# Fitting an antibody to a mixed polar and nonpolar site on a UPF0235 protein

A surface that mixes oily and charged groups poses a chemical problem: a binder must cover the hydrocarbon without stripping water from charges it cannot pair. The UPF0235 protein EYP89_03980, from an Omnitrophica bacterium, presented such a site, with methionine, isoleucine and leucine lying among acidic and basic residues.

Target sequence: MLMRMPKIIRVKVITRAKQNKVVEDKDFLKVYLNAPPQKGKANRRMIEILKEFFKLKKSQIEIIQGKFSSQKLIKINEID

Starting antibody Fv: VH: EVQLVESGGGLVQPGGSLRLSCAASGFTFSDQLMHWVRQAPGKGLEWVAYIFPRVNFKYYADSVKGRFTISADTSKNTAYLQMNSLRAEDTAVYYCARGPDGELGLPDYFAYWGQGTLVTVSS VL: DIQMTQSPSSLSASVGDRVTITCRASQSISSRLAWYQQKPGKAPKLLIYSASTLQSGVPSRFSGSRSGTDFTLTISSLQPEDFATYYCQQDYFLSPWTFGQGTKVEIK

Predicted complex (target, then binder):
């Protein structure tokens, strides 16, 4: 199991993508969503994708800034 | 202009305590990750702790957990490192550092550094 | 933790020389690597971030590159002010920040 240090990471969400994927960029993590940009749907889908990418529980992933923006600040908490 | 100024270093006995301060200016303090990084004499760099003042989120290196406490006073634009139960291996220059320019303060490299303050733990 | 191994530990060079310093990560870190310069009695100074992006105000003789987990800092024509110790540092996701042990560049 990969040891997970609590951290704050920057994510850019790109909606209406052909497929869901995570791409590492110079300054942030790009999360491509096969989903429309509708209220809440994009964020819920992003959280599921990050959960799978980092092998986390949903409860560890918190949007602390940019809830309604394509650029978000994500807090990843320790396993509770 | 971003400026970081450390203070509070000095000579202390093993088991003692010391509080370091990092006075910050030239940016919105609560929106940036503030770090402490230390360097033992003649040695390399070691990350110690960080705080994100806006949500008071903080984390520590394993070597200092339970002994050191990072905090911030946003009204004074100042970060603090309370160091308790000091050991000889804590002897180092302590730098405060800030993350990258930008609204969110990521990624996590250290764009700005203070001048450092020396902590010597010796009997 | 992700270990960063620098080589060489030290080198001697003359003004005008091309200097190359390498840093290897113990696992993939994408391009999440920074380079710092430190002179005696001074704080580290950021040179390069994201493996190859030059920090503002840093001379263009400094450049960085990545090949897999191997990262290189190059000084194309060494100047008198470049004699210093250089450190790499990874900022990969969910990993504690770690630095290489440093490379001292000396006059010869």

Residues were numbered sequentially along each chain, rather than by an antibody convention. A script chose the replacements, and each mutant was built from and compared with the incumbent, the best design so far. All structures and effects on binding were computed, and none was tested by experiment.

## 1. Light-chain S95→A

Light-chain S95, in CDR-L3, hydrogen-bonded through its backbone to target K7. With alanine there, the mutant underperformed the starting design in silico and could not be placed reliably on the target. Alanine retains the backbone groups, so that bond alone did not explain the loss; the serine hydroxyl may have helped shape the loop.

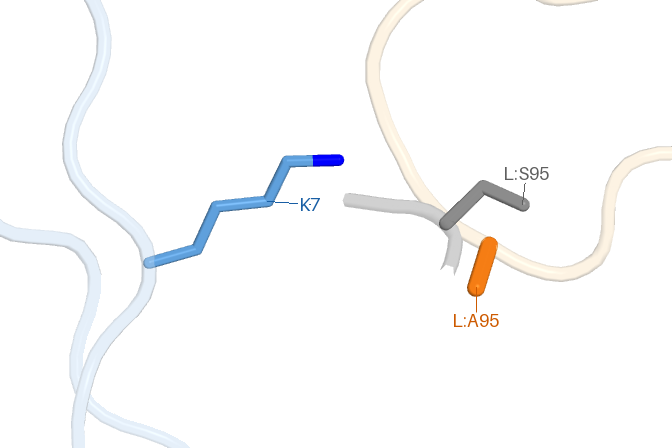
Light-chain S95→A beside target K7, with the old side chain gray, the new one orange and target residues blue. Here and below, any dashes link polar atoms that lie close in one sampled model; the description keeps to bonds found in a majority of the models.

## 2. Heavy-chain Y59→D

In CDR-H2, heavy-chain Y59 lay against target M5 and P6 and hydrogen-bonded to E78. The aspartate mutant underperformed in silico, and its position on the target was uncertain. A short carboxylate probably sacrificed the ring's packing while bringing like charge toward E78.

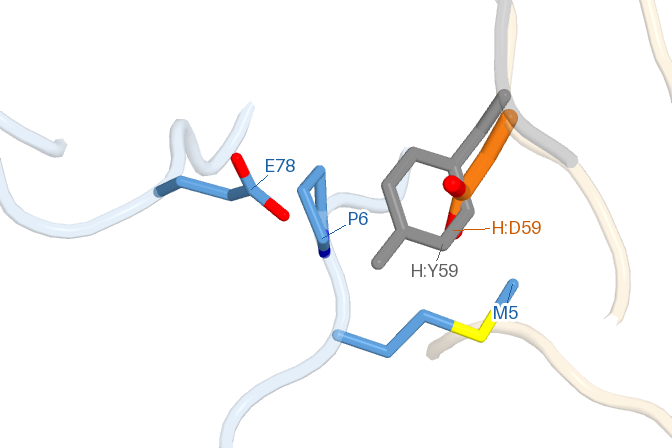
Heavy-chain Y59→D, laid onto the earlier pose, with target M5, P6 and E78.

## 3. Light-chain F93→G

The ring of light-chain F93, in CDR-L3, nestled among target I9, E24, L29 and F54. Replacing it with glycine gave a mutant that underperformed in silico, leaving the starting design as incumbent. No dependable complex emerged, but glycine would be expected to uncover this largely nonpolar patch and loosen the loop.

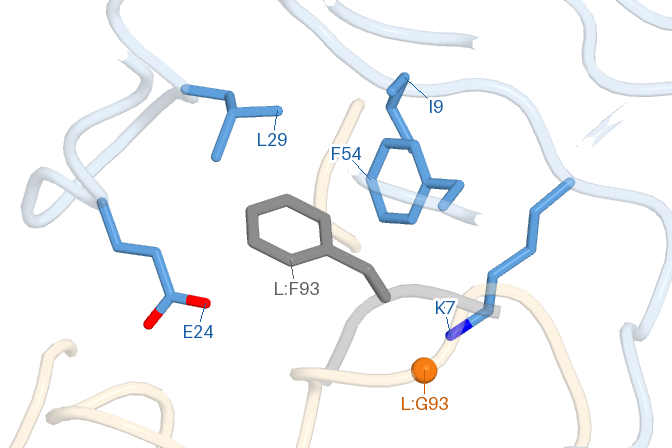
Light-chain F93→G, laid onto the earlier pose, with target I9, E24, L29 and F54.

## 4. Heavy-chain L106→T / light-chain R32→F

Heavy-chain L106, in CDR-H3, rested on target I9 and R10, while light-chain R32, in CDR-L1, only grazed the target loop from D25 to F28. This mutant outperformed the incumbent in silico by a wide margin, and both replacements were carried forward.

F32 lay against target E24 and K26, whereas T106 merely brushed target I8, I9 and R10. Heavy-chain Y50 gained contact with target M5, although light-chain S30 and T53 lost their hydrogen bonds to target E24 and K26, respectively. Phenylalanine may have suited the lysine's hydrocarbon stem better than another positive charge did, and threonine may have eased crowding beside the target strand. Neither could be credited alone.

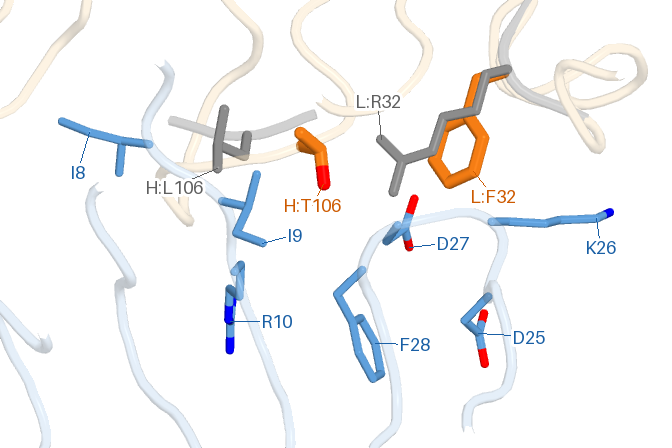
Heavy-chain L106→T / light-chain R32→F, with the old binder laid onto the new pose beside target I8 to R10 and D25 to F28.

## 5. Heavy-chain L104→F

In the incumbent's CDR-H3, heavy-chain L104 touched target L73. Phenylalanine underperformed in silico and was discarded. The ring still met L73, and heavy-chain F52 gained contact with it too, so the contacts offered no clear explanation.

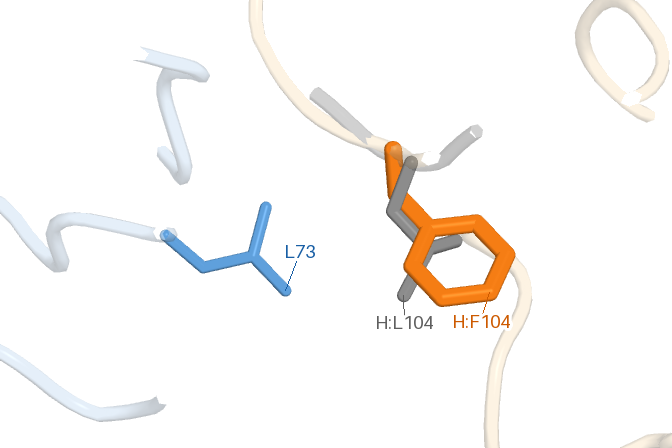
Heavy-chain L104→F beside target L73.

## 6. Heavy-chain Y59→M

Heavy-chain Y59 still covered target M5 and P6 and hydrogen-bonded to E78. In silico, the methionine mutant underperformed the incumbent. M59 preserved the packing but lacked the hydrogen bond, suggesting that tyrosine's hydroxyl mattered. Other shifts may have contributed: light-chain L94 and W97 lost contact with target L56 and M5, respectively, while heavy-chain L104 gained a backbone hydrogen bond to target R10.

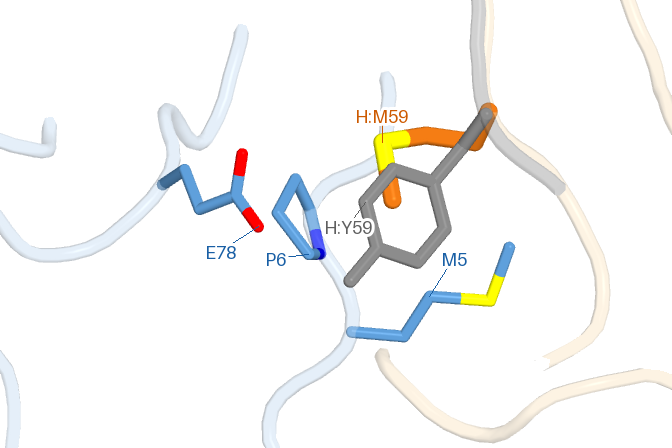
Heavy-chain Y59→M with target M5, P6 and E78.

## 7. Heavy-chain P107→D

Heavy-chain P107, in CDR-H3, sat against target D27. The aspartate mutant underperformed severely in silico and yielded no trustworthy binding arrangement. Repulsion from D27 and loss of proline's backbone restraint were both plausible causes.

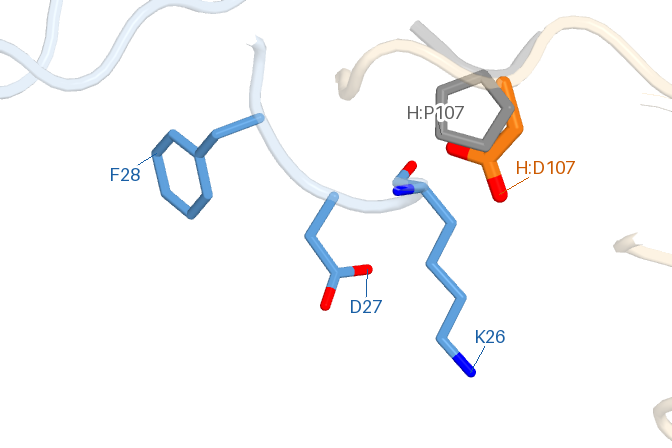
Heavy-chain P107→D near target K26, D27 and F28.

## 8. Light-chain S95→L

Light-chain S95 met target K7 through a backbone hydrogen bond. With leucine in its place, the mutant outperformed the incumbent in silico and succeeded it. L95 kept the bond and also reached target M3. This added nonpolar contact probably more than repaid the loss of the hydroxyl, something alanine would have been too short to do.

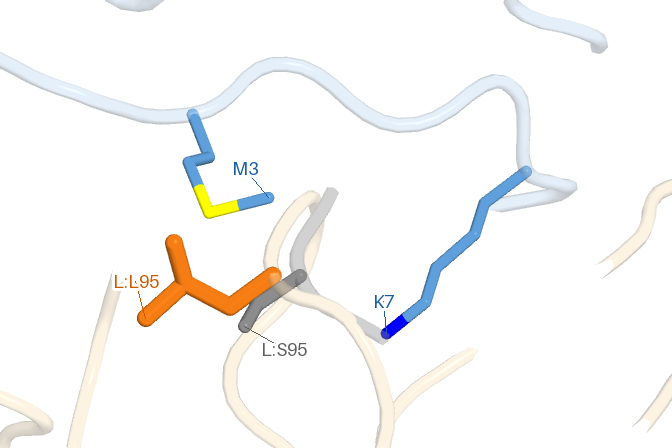
Light-chain S95→L with target M3 and K7.

## 9. Heavy-chain G105→D / P107→E

Within CDR-H3, heavy-chain G105 lightly contacted target I8 and R10, and P107 leaned on target D27. The mutant underperformed in silico by a large margin, and its placement was unreliable. Glutamate may have repeated aspartate's difficulty near D27, though giving position 105 a side chain could also have strained the loop.

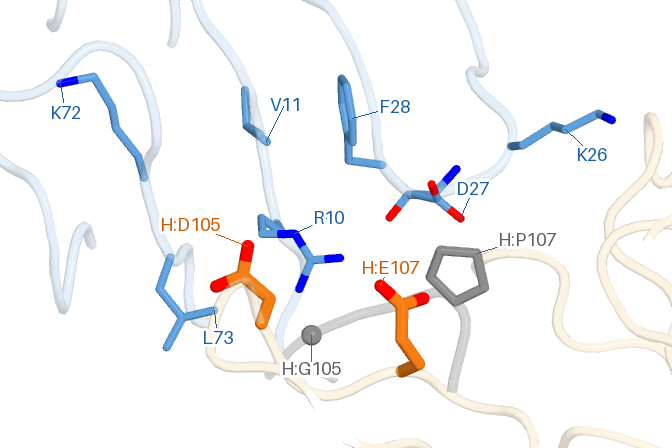
Heavy-chain G105→D / P107→E, laid onto the earlier pose, near target R10, K26, D27 and L73.

## 10. Heavy-chain T106→G / light-chain F32→R

Heavy-chain T106 shared a backbone-to-backbone hydrogen bond with target I8, and light-chain F32 lay against target D25 and K26. This mutant roughly matched the incumbent in silico and was not adopted.

Both new residues made only glancing contact, and light-chain F93 lost its packing against target I9. However, heavy-chain G105 gained a hydrogen bond between its backbone and that of target R10, perhaps compensating. Since restoring R32 was tolerated alongside G106, the gain in mutant 4 may have owed much to removing leucine from position 106.

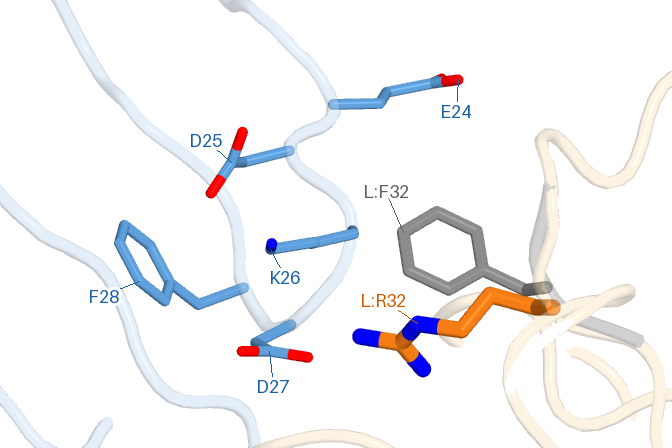
Light-chain F32→R beside target E24 to F28.

## 11. Heavy-chain F57→M / light-chain Y92→L

Heavy-chain F57, in CDR-H2, covered target P6, K7, I8 and K75. Light-chain Y92, in CDR-L3, both touched and hydrogen-bonded to target E24, while its backbone bonded to target K7. In silico, the mutant greatly underperformed, and no credible complex was obtained. Flexible methionine may have substituted poorly for a flat ring, and leucine had no hydroxyl for E24, but the effects could not be separated.

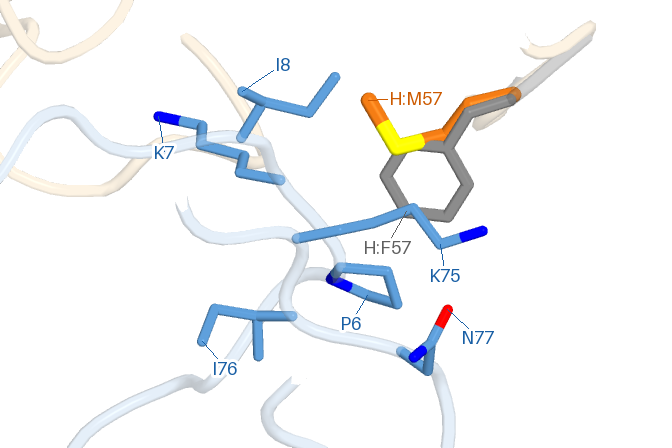
Heavy-chain F57→M, laid onto the earlier pose, with target P6, K7, I8 and K75.

## 12. Heavy-chain Y59→R

Heavy-chain Y59 now rested against target E78 as well as M5 and P6, and retained its hydrogen bond to E78. Arginine underperformed heavily in silico, leaving the binding geometry unresolved. Although it could in principle pair with E78, its flexible, charged side chain probably suited M5 and P6 poorly. Together with aspartate and methionine, it suggested that this position favored a ring and a hydroxyl together.

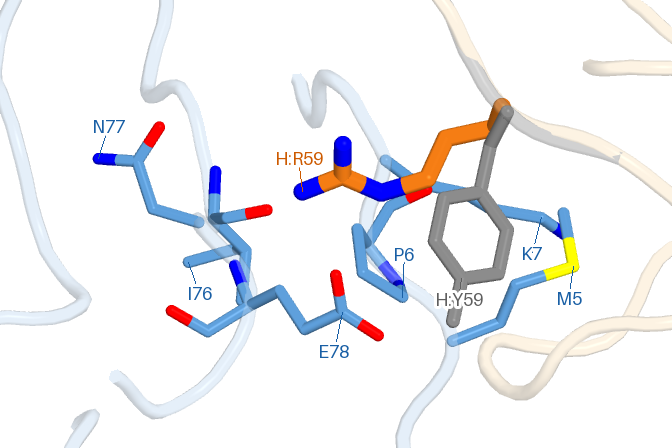
Heavy-chain Y59→R, laid onto the earlier pose, near target M5, P6 and E78.

## 13. Light-chain F93→Y

Light-chain F93 contacted target I9, E24, F28, L29 and F54, with a backbone hydrogen bond to K7. Tyrosine performed about as well in silico, so phenylalanine stayed. Y93 kept most of the packing and hydrogen-bonded to the backbone of target L29. It gave up F28 and the K7 bond, however, and light-chain S30 lost contact with target E24, so gains and losses apparently canceled.

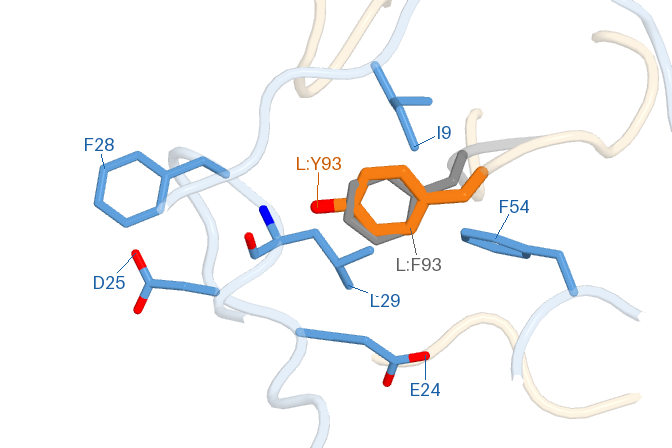
Light-chain F93→Y among target I9, E24, F28, L29 and F54.

## 14. Heavy-chain T106→Y / light-chain W97→F

The backbone of heavy-chain T106 was hydrogen-bonded to that of target I8, while light-chain W97, in CDR-L3, lay on target M5 and K7. The resulting mutant underperformed sharply in silico.

F97 retained tryptophan's partners, but Y106 lost the backbone bond and leaned on target R10. Heavy-chain Y59 also parted from target E78, and light-chain S30 from target E24. Bulk at position 106 may have shifted the interface, though the smaller ring at 97 could have shared the blame.

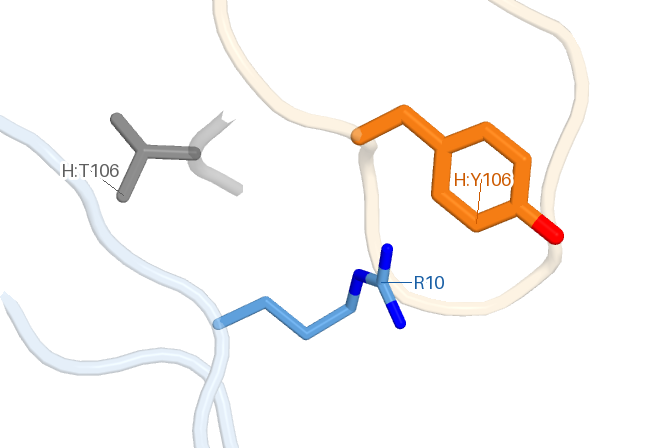
Heavy-chain T106→Y beside target R10, with the old binder laid onto the new pose.

## 15. Heavy-chain E103→L

Heavy-chain E103, in CDR-H3, lay against target R10. The leucine mutant outperformed the incumbent in silico, and the replacement was kept. L103 touched the same arginine, so the contacts did not settle the cause. Glutamate had shown no salt bridge there, and leucine may have covered the arginine's hydrocarbon stem without the cost of desolvating a carboxylate.

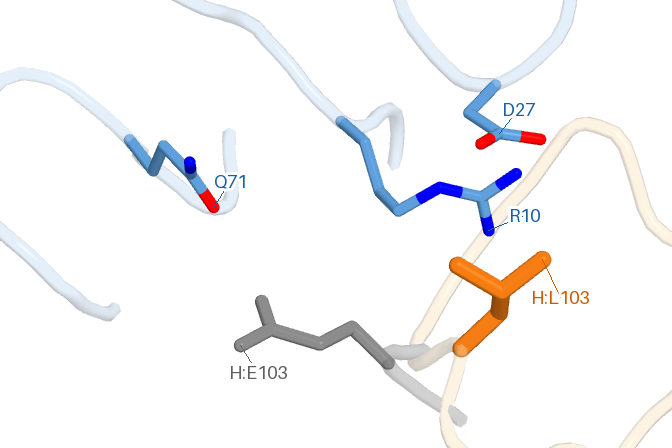
Heavy-chain E103→L with target R10, D27 and Q71.

## The resulting design and the target's preferences

Mutant 15 was the best overall and far outperformed the starting design in silico, with a confidently modeled interface. It carried heavy-chain E103→L / L106→T and light-chain R32→F / S95→L.

Final sequence: VH: EVQLVESGGGLVQPGGSLRLSCAASGFTFSDQLMHWVRQAPGKGLEWVAYIFPRVNFKYYADSVKGRFTISADTSKNTAYLQMNSLRAEDTAVYYCARGPDGLLGTPDYFAYWGQGTLVTVSS VL: DIQMTQSPSSLSASVGDRVTITCRASQSISSFLAWYQQKPGKAPKLLIYSASTLQSGVPSRFSGSRSGTDFTLTISSLQPEDFATYYCQQDYFLLPWTFGQGTKVEIK

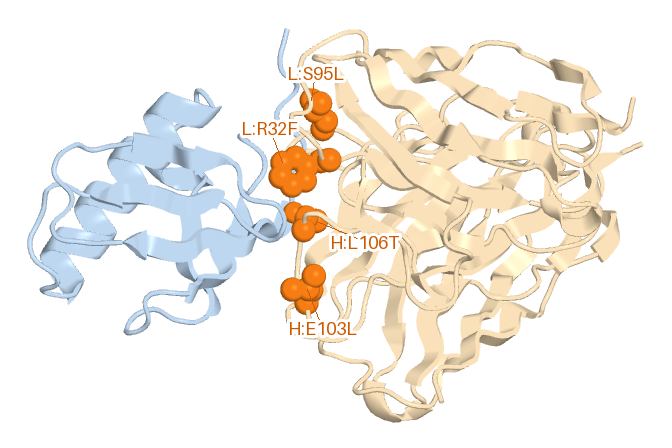
The whole final complex, with the target pale blue, the binder pale orange and side chains that differ from the start as orange spheres.

The predictions favored aromatic and aliphatic packing around backbone hydrogen bonds to the target's M5 to R10 segment. On the heavy chain, they favored tyrosine at 59 to span target M5, P6 and E78, leucine at 103 and 104 against target R10 and L73, and proline at 107. A small residue appeared to suit 106, where threonine's backbone finally bonded to target I8 and R10.

On the light chain, they favored phenylalanine or tyrosine at 93 for the patch around target L29 and F54, and leucine at 95 to reach target M3. Light-chain F32, Y92 and W97 and heavy-chain F57 also lined the interface, but were changed only in pairs.

The changes to avoid, by these predictions, were removing the rings at heavy-chain 59 or light-chain 93, placing acidic side chains at heavy-chain 107 beside target D27, and introducing bulky aromatics at heavy-chain 104 or, less certainly, 106.